Pairing with a strand edge beside a basic loop: worked problems on a deacylase binder

The target is D-aminoacyl-tRNA deacylase from Caldicellulosiruptor bescii, an enzyme of the family that removes D-amino acids wrongly attached to tRNA. Its site poses a mixed chemical problem. One target strand, around H128 to L134, offers backbone groups that want hydrogen-bonding partners. Beside it lie greasy side chains such as I133 and L142, and nearby loops carry the positive charges of R86, R89, R90 and K147. A binder must satisfy all three kinds of surface at once.

Target sequence: MRAVVQRVKEAFVIVDGKEVGRIQRGLCLLVGVAQDDTEEDADYLCEKVANLRIFEDETSKFNLSLMDVGGEVLVISNFTVMGDARKGRRPNFMFAAEKEKAERLYNYFVEKLKQKVRKVECGVFQAHMEVSILNDGPVTVLLDSKKIF

The binder is a 94-residue miniprotein. Its first strand, G7 to F12, lies along that target strand, its first helix (which includes D22, D26 and L30) covers P138 and its surroundings, and its loops reach the basic region.

Starting binder sequence: GSHPPAGVIIRFIGKNGKFTKDQIIDWAVLFFAIAEGMDVDAQELFDRVSALFDSPEGREELKRIIREYQEEYPEFANQVVDADALLKAIDKYS

Co-folded model of the target and the binder:
């Protein structure tokens, strides 16, 4: 399971011209599910997202997690993050999970994250989504549950 | 390839329609992180983009590279990062 983590002052998502989710200070996540993912992969990413120390303390050091600052999360399903488009090759999505599995594990990840985070907002699974970010950067983190060793 | 699902378009919000250097660099890092297939060190990518962004010549090179990715991967350009908006932000920074 992969996540692109973007630190934000605010983010929101529009589907069919309507806002379906909005957060203030926190993280925007693009989440992709692999063919061989399980609940263990989702649990790993959920723990990482909640506990990554990517928020500055009063001394401008990355000592605070999302949990420490009481941050919010916007979760966006994204198949493209499972792509292999390295060095000018056409993207290959063969390792991405099929729709039913991807939706099940995506929903599992969201529900686990809601158990830790005060406010979790979502897009619509596999819809055409327009996401707007007031970034609180430069902070971008790339997470992959299969690359822990 | 396979048929990708319905896309996500990410755009950054500027204050009064303007973006800081750090906002544009972070936006470009996101673009390249997705384009490189998540197989990059985000800090190395940040350092490379920052170095390019520090001169007018480097900003022109950055725009050229982004356009090359748009041409090679038109589905990507419309599905994850609003590359046209990013190019406009880099262009207007000068």
């Amino acid at each position: 399971m992969r996540a692109v983590v973007q630190r934000v002052k605010e983010a929101f998502v529009i589907v069919d011209g309507k806002e379906v989710g909005r957060i203030q200070r926190g993280l925007c996540l693009l989440v992709g599910v692999a063919q061989d993912d399980t609940e263990e992969d989702a649990d790993y990413l959920c723990e990482k997202v909640a506990n990554l120390r990517i928020f500055e303390d009063e001394t401008s050091k990355f000592n605070l997690s999302l949990m420490d600052v009481g941050g919010e999360v916007l979760v966006i399903s994204n198949f493209t993050v499972m792509g292999d488009a390295r060095k000018g090759r056409r993207p290959n999505f063969m390792f991405a999970a099929e729709k039913e599995k991807a939706e099940r594990l995506y929903n599992y990840f969201v529900e686990k994250l809601k158990q830790k985070v005060r406010k979790v907002e979502c897009g619509v699974f596999q819809a055409h989504m327009e996401v707007s970010i007031l970034n609180d950067g430069p902070v971008t983190v790339l997470l992959d549950s299969k690359k822990i060793f | 390839g396979s048929h990708p699902p319905a896309g996500v378009i990410i755009r950054f919000i500027g204050k009064n329609g303007k973006f800081t250097k750090d906002q544009i660099i972070d936006w470009a890092v996101l673009f390249f992180a997705i384009a490189e297939g998540m197989d990059v060190d985000a800090q190395e990518l940040f350092d490379r983009v920052s170095a390019l962004f520090d001169s007018p010549e480097g900003r022109e090179e950055l725009k050229r590279i982004i356009r090359e990715y748009q041409e090679e991967y038109p589905e990507f350009a419309n599905q994850v990062v609003d590359a046209d908006a990013l190019l406009k932000a880099i262009d207007k920074y000068s």

Structures and binding changes here are a computational model's predictions; nothing was observed in an experiment. Each trial is compared with the running best, which at first is the starting binder.

1. Would I10M be a step backward for this binder?
Result: No, more like standing still; predicted binding is about equal, and the running best stays as it was. Binder I10, in the first strand, rests against target L30 and I133. M10 keeps both and adds V131. One flexible greasy side chain replaces another, which probably explains the small effect.

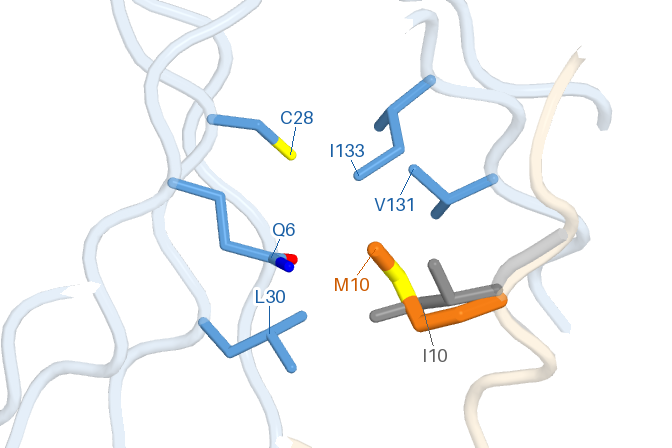
Close-up of I10M, old side chain gray, new one orange, and target residues Q6, C28, L30, V131 and I133 blue. Here and below, any dashes link polar atoms that lie close in one sampled model; the discussion ignores those that don't recur across predictions.

2. Tell me whether D22F leaves the binder binding the target better or worse than the running best.
Result: Neither; predicted binding looks about equal, so the replacement is not carried forward. D22 sits in the first helix against target P138, and F22 touches the same proline. The aromatic ring gains no new target residue there, which may be why swapping a charge for a ring changes little.

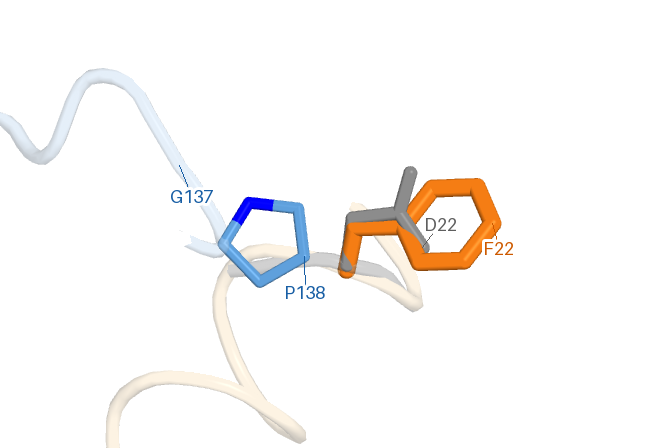
Close-up of D22F with target residues G137 and P138.

3. I'm planning to introduce A6P + Y73L. What happens to binding?
Result: Predicted binding stays put, and the running best is unchanged. A6, in the loop before the first strand, only grazes the target, and so does P6. Y73, in a later loop, touches A85, R89, R90 and P91, and its side chain hydrogen-bonds to the backbone of G88 and R89. L73 cannot make those bonds but still lies against R89, R90 and P91. The retained contact may offset the lost bonds.

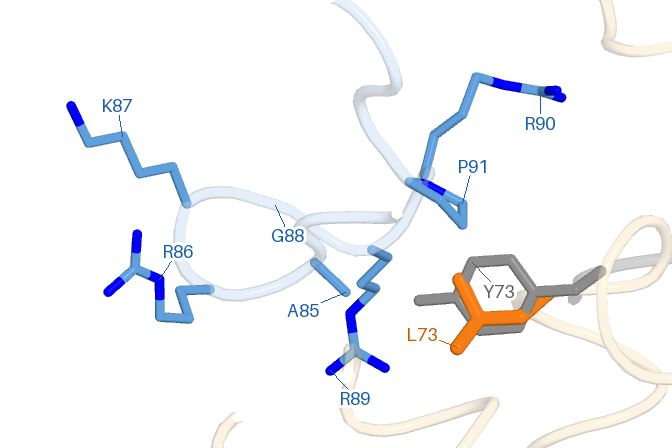
Close-up of Y73L with target residues A85, R86, K87, G88, R89, R90 and P91.

4. Is the D22H + D26N variant an improvement over the running best for binding the target?
Result: No, it's predicted to be on par, and the running best stands. Both residues are in the first helix. H22 has a looser hold on P138 than D22 had. D26 hydrogen-bonds to target Q6, N135 and T140; N26 keeps Q6 and T140 but loses N135. Asparagine is close to aspartate in size and still polar, which probably helps it keep most of this network.

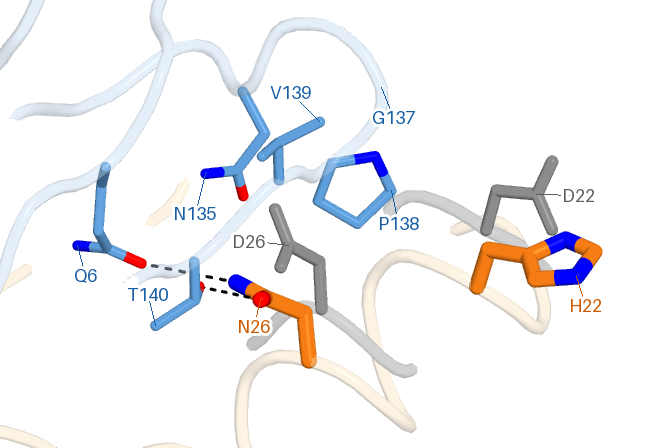
Close-up of D22H + D26N with target residues Q6, N135, G137, P138, V139 and T140.

5. Would L30Q be a step backward for this binder?
Result: Yes, predicted binding worsens by a large margin, and the replacement is dropped. Binder L30, in the first helix, makes only light contact with target V4 and Q6, yet with Q30 the model no longer settles on a trustworthy placement. Glutamine is polar where leucine is greasy, a likely part of the trouble, but such light contacts do not explain so large a loss.

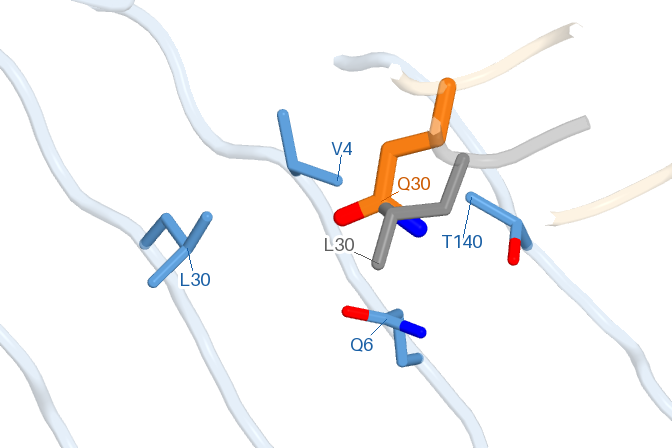
Close-up of L30Q with target residues V4, Q6, L30 and T140.

6. Tell me whether G7E + A33S leaves the binder binding the target better or worse than the running best.
Result: Neither; predicted binding looks about equal, and the running best is kept. G7 opens the first strand with backbone bonds to M129. E7 keeps them, and its side chain adds hydrogen bonds to N78 and to the backbone of F79. S33, in the first helix, still touches L142 as A33 did. The contacts do not show why the extra bonds bring no gain.

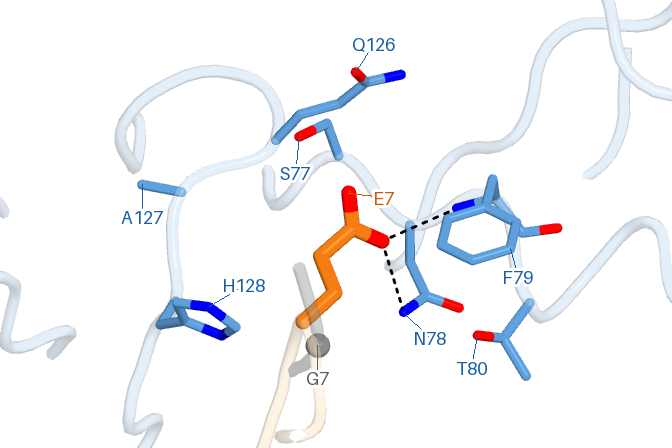
Close-up of G7E with target residues S77, N78, F79, T80, Q126, A127 and H128.

7. I'm planning to introduce A6P + I9R. What happens to binding?
Result: Predicted binding increases, and this pair becomes the running best. P6 now lies against Q126, which A6 merely brushed. In the first strand, R9 gives up I9's contact with H128 but keeps the backbone bonds to M129 and V131. The preserved strand pairing probably lets the side chain change safely. The two replacements arrive together, so the gain cannot be assigned to either.

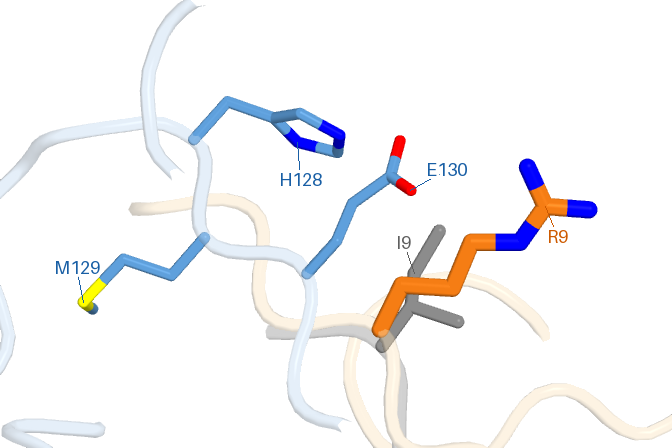
Close-up of I9R with target residues H128, M129 and E130.

8. Is the D26S variant an improvement over the running best for binding the target?
Result: No, it's a predicted step backward, and D26 stays. S26 keeps a hydrogen bond to N135 and contact with P138, but loses the bonds to Q6 and T140. Neighboring Q23 also lets go of N135. Serine is shorter than aspartate and uncharged, so it probably reaches fewer of these polar partners.

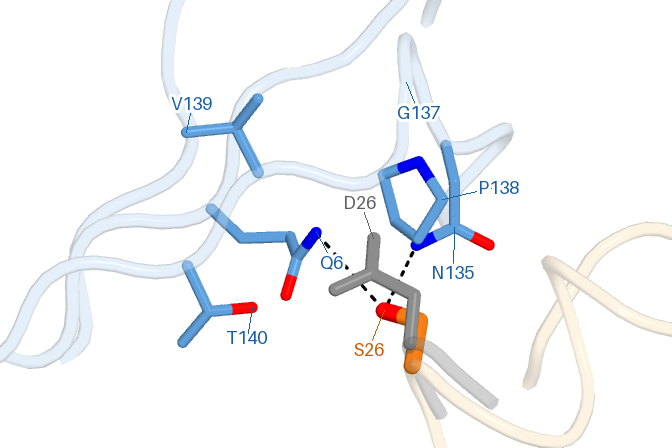
Close-up of D26S with target residues Q6, N135, G137, P138, V139 and T140.

9. Would R11F + I13W be a step backward for this binder?
Result: Yes, predicted binding worsens by a large margin, and neither replacement is kept. R11 pairs through its backbone with V131 and I133; I13, just past the strand, bonds to I133 through its backbone and lies against S132, I133 and L134. With both changed, the model finds no placement it trusts. Two bulky rings may crowd this stretch, but the pair cannot say which one matters more.

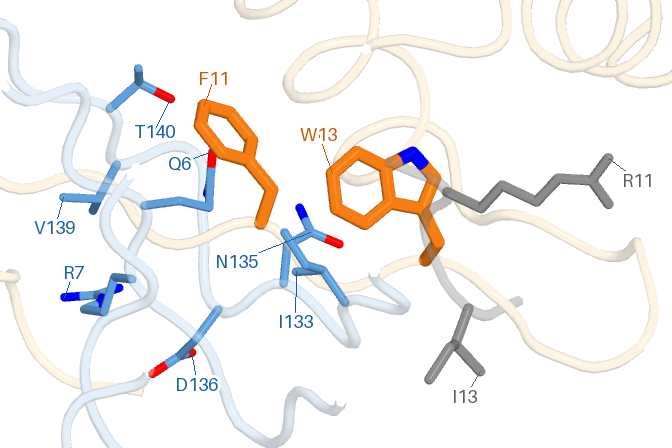
Close-up of R11F + I13W, laid onto the earlier design's pose, with target residues Q6, R7, I133, N135, D136, V139 and T140.

10. Tell me whether Y73N leaves the binder binding the target better or worse than the running best.
Result: Neither; predicted binding looks about equal, and Y73 remains. Its side chain hydrogen-bonds to the backbone of R89 and R90 and covers both, along with P91. The smaller N73 touches only P91. Losing that much contact at so little cost suggests that the loop contributes modestly.

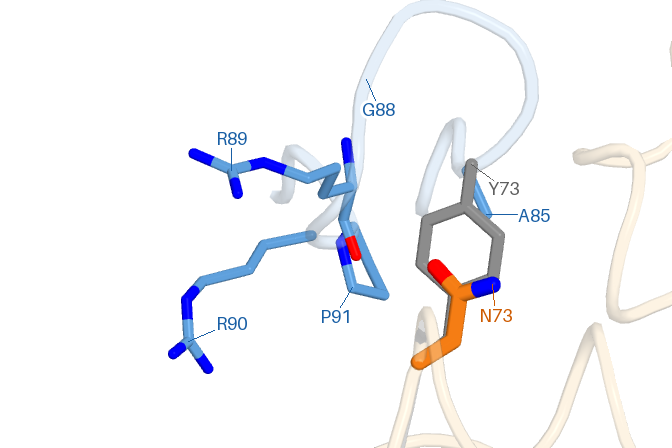
Close-up of Y73N with target residues A85, G88, R89, R90 and P91.

11. I'm planning to introduce V29Y. What happens to binding?
Result: Predicted binding increases, and V29Y joins A6P + I9R in the running best. V29, in the first helix, just reaches T140; Y29 rests firmly on T140 and L142. The gain comes despite D26 losing its bonds to Q6 and N135, and Q23 its contact with N135. A larger aromatic side chain probably covers more of the surface here.

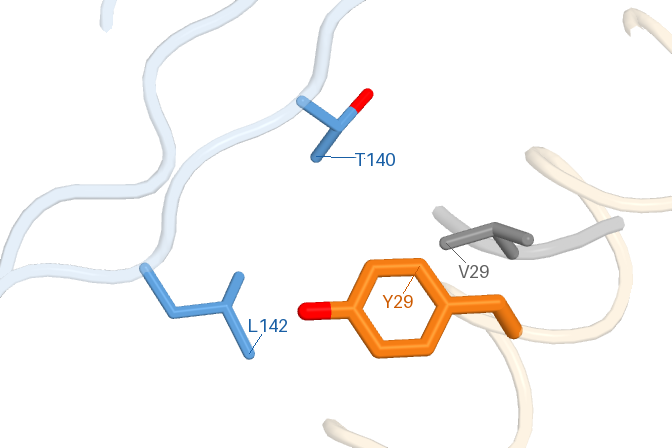
Close-up of V29Y with target residues T140 and L142.

12. Is the M38Q variant an improvement over the running best for binding the target?
Result: No, it's a large predicted step backward, and M38 stays. This loop residue lies against R2, V81 and L142. Q38 only skims R2, R86 and D144, and binder L30 loses V4. New hydrogen bonds from D26 to Q6 and N135, and from Q79 to T80, do not make up for it. A polar side chain is probably a poor substitute beside V81 and L142.

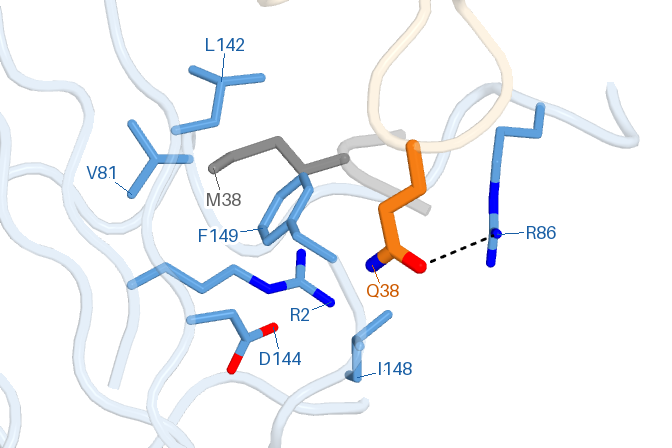
Close-up of M38Q with target residues R2, V81, R86, L142, D144, I148 and F149.

13. Would G37A be a step backward for this binder?
Result: No, more like standing still; predicted binding is level, and the running best is unchanged. G37, in the loop before M38, only grazes G83. A37 touches G83 more fully, and its backbone hydrogen-bonds to R2. The added methyl group is small, in keeping with a small effect.

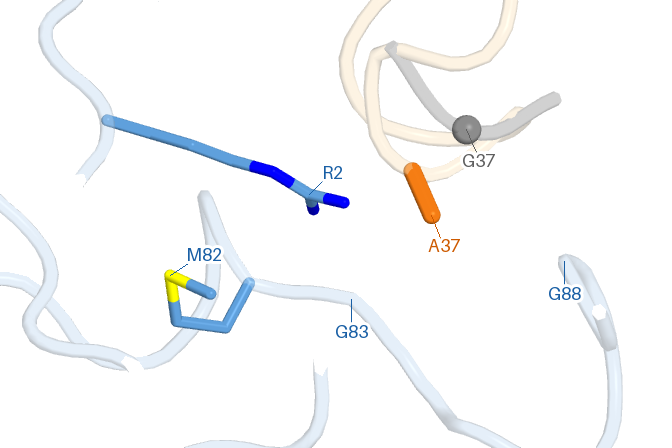
Close-up of G37A with target residues R2, M82, G83 and G88.

14. Tell me whether G7D + Y73S leaves the binder binding the target better or worse than the running best.
Result: Neither; predicted binding looks about equal, and the running best stands. D7 keeps the backbone pairing with M129 but loses A127. S73 loses the bond to the backbone of R89 and touches only P91. Elsewhere, A35 gains backbone bonds with A85 and E36 reaches R86, while P4 leaves H128. These gains may balance the losses.

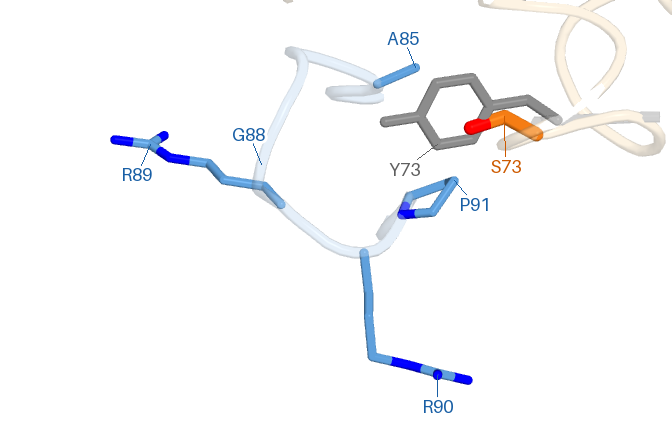
Close-up of Y73S with target residues A85, G88, R89, R90 and P91.

15. I'm planning to introduce G37A + E75D. What happens to binding?
Result: Predicted binding decreases, and neither replacement is kept. A37 again bonds to R2 through its backbone. E75, in a loop, forms a salt bridge with R90; D75 has no steady contact with the target. Aspartate carries the same charge on a shorter side chain, so it probably falls short. Because G37A alone is level, suspicion falls on E75D, though it is never tried by itself.

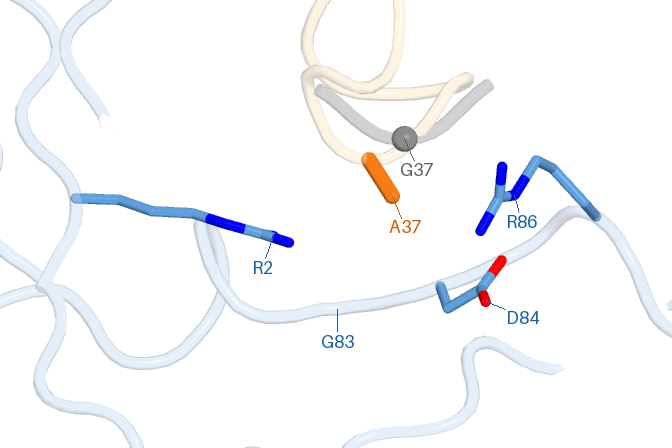
Close-up of G37A with target residues R2, G83, D84 and R86.

16. Is the R9I variant an improvement over the running best for binding the target?
Result: No, it's predicted to be on par, and R9 stays. I9 restores the original residue, keeping the backbone bonds to M129 and V131 but losing R9's contact with E130. Y73 regains A85, and P4 leaves H128. The shared backbone pairing probably matters more here than the side chain, so arginine is not shown to be necessary.

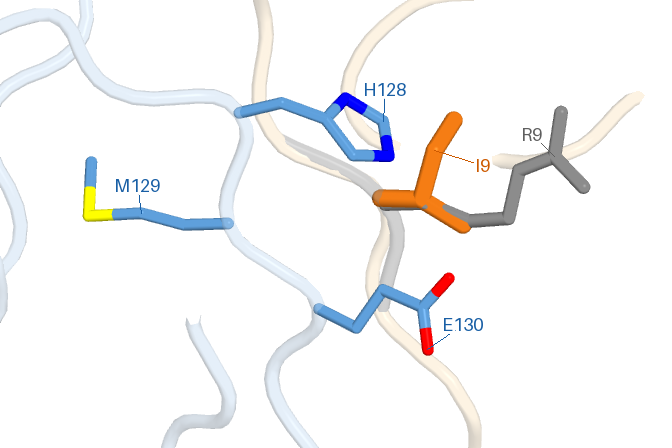
Close-up of R9I with target residues H128, M129 and E130.

The overall best is therefore the running best from trial 11, carrying A6P + I9R + V29Y. It is predicted to bind better than the starting binder.

Final binder sequence: GSHPPPGVRIRFIGKNGKFTKDQIIDWAYLFFAIAEGMDVDAQELFDRVSALFDSPEGREELKRIIREYQEEYPEFANQVVDADALLKAIDKYS

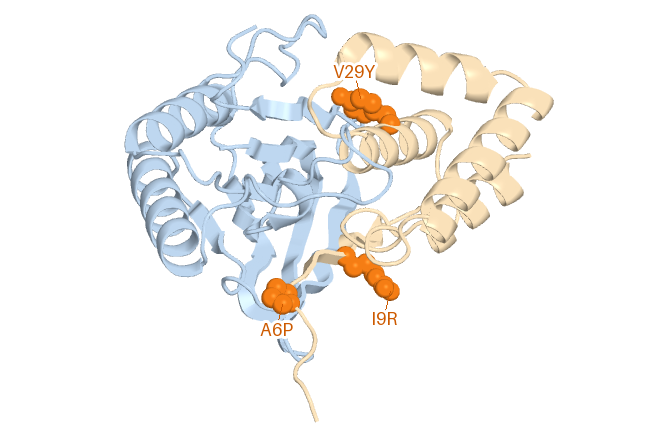
The whole final complex, target pale blue and binder pale orange, with the side chains that differ from the start as orange spheres.

What does this target want from a binder? The predictions favor a first strand that keeps its backbone pairing with M129, V131 and I133. Side chains at 7, 9 and 10 can vary while that pairing largely holds, but R11F + I13W warns against placing two large rings there together.

Greasy contact matters most at 30 and 38. Keep leucine and methionine, and avoid glutamine at either. At 29, a tyrosine resting on T140 and L142 is favored over valine.

Position 26 needs a polar side chain long enough to hold T140: aspartate does so, as does asparagine in a level pair, while serine loses that bond and fares worse. Position 75 appears to want glutamate to reach R90, though the evidence comes from a pair. D39 also forms salt bridges, with R86 and K147, but no trial tests it.

Positions 22 and 73 are forgiving, and a hydrogen bond gained at 7 or lost at 73 barely shifts the prediction. A6P is favored only alongside I9R, and its separate value remains open.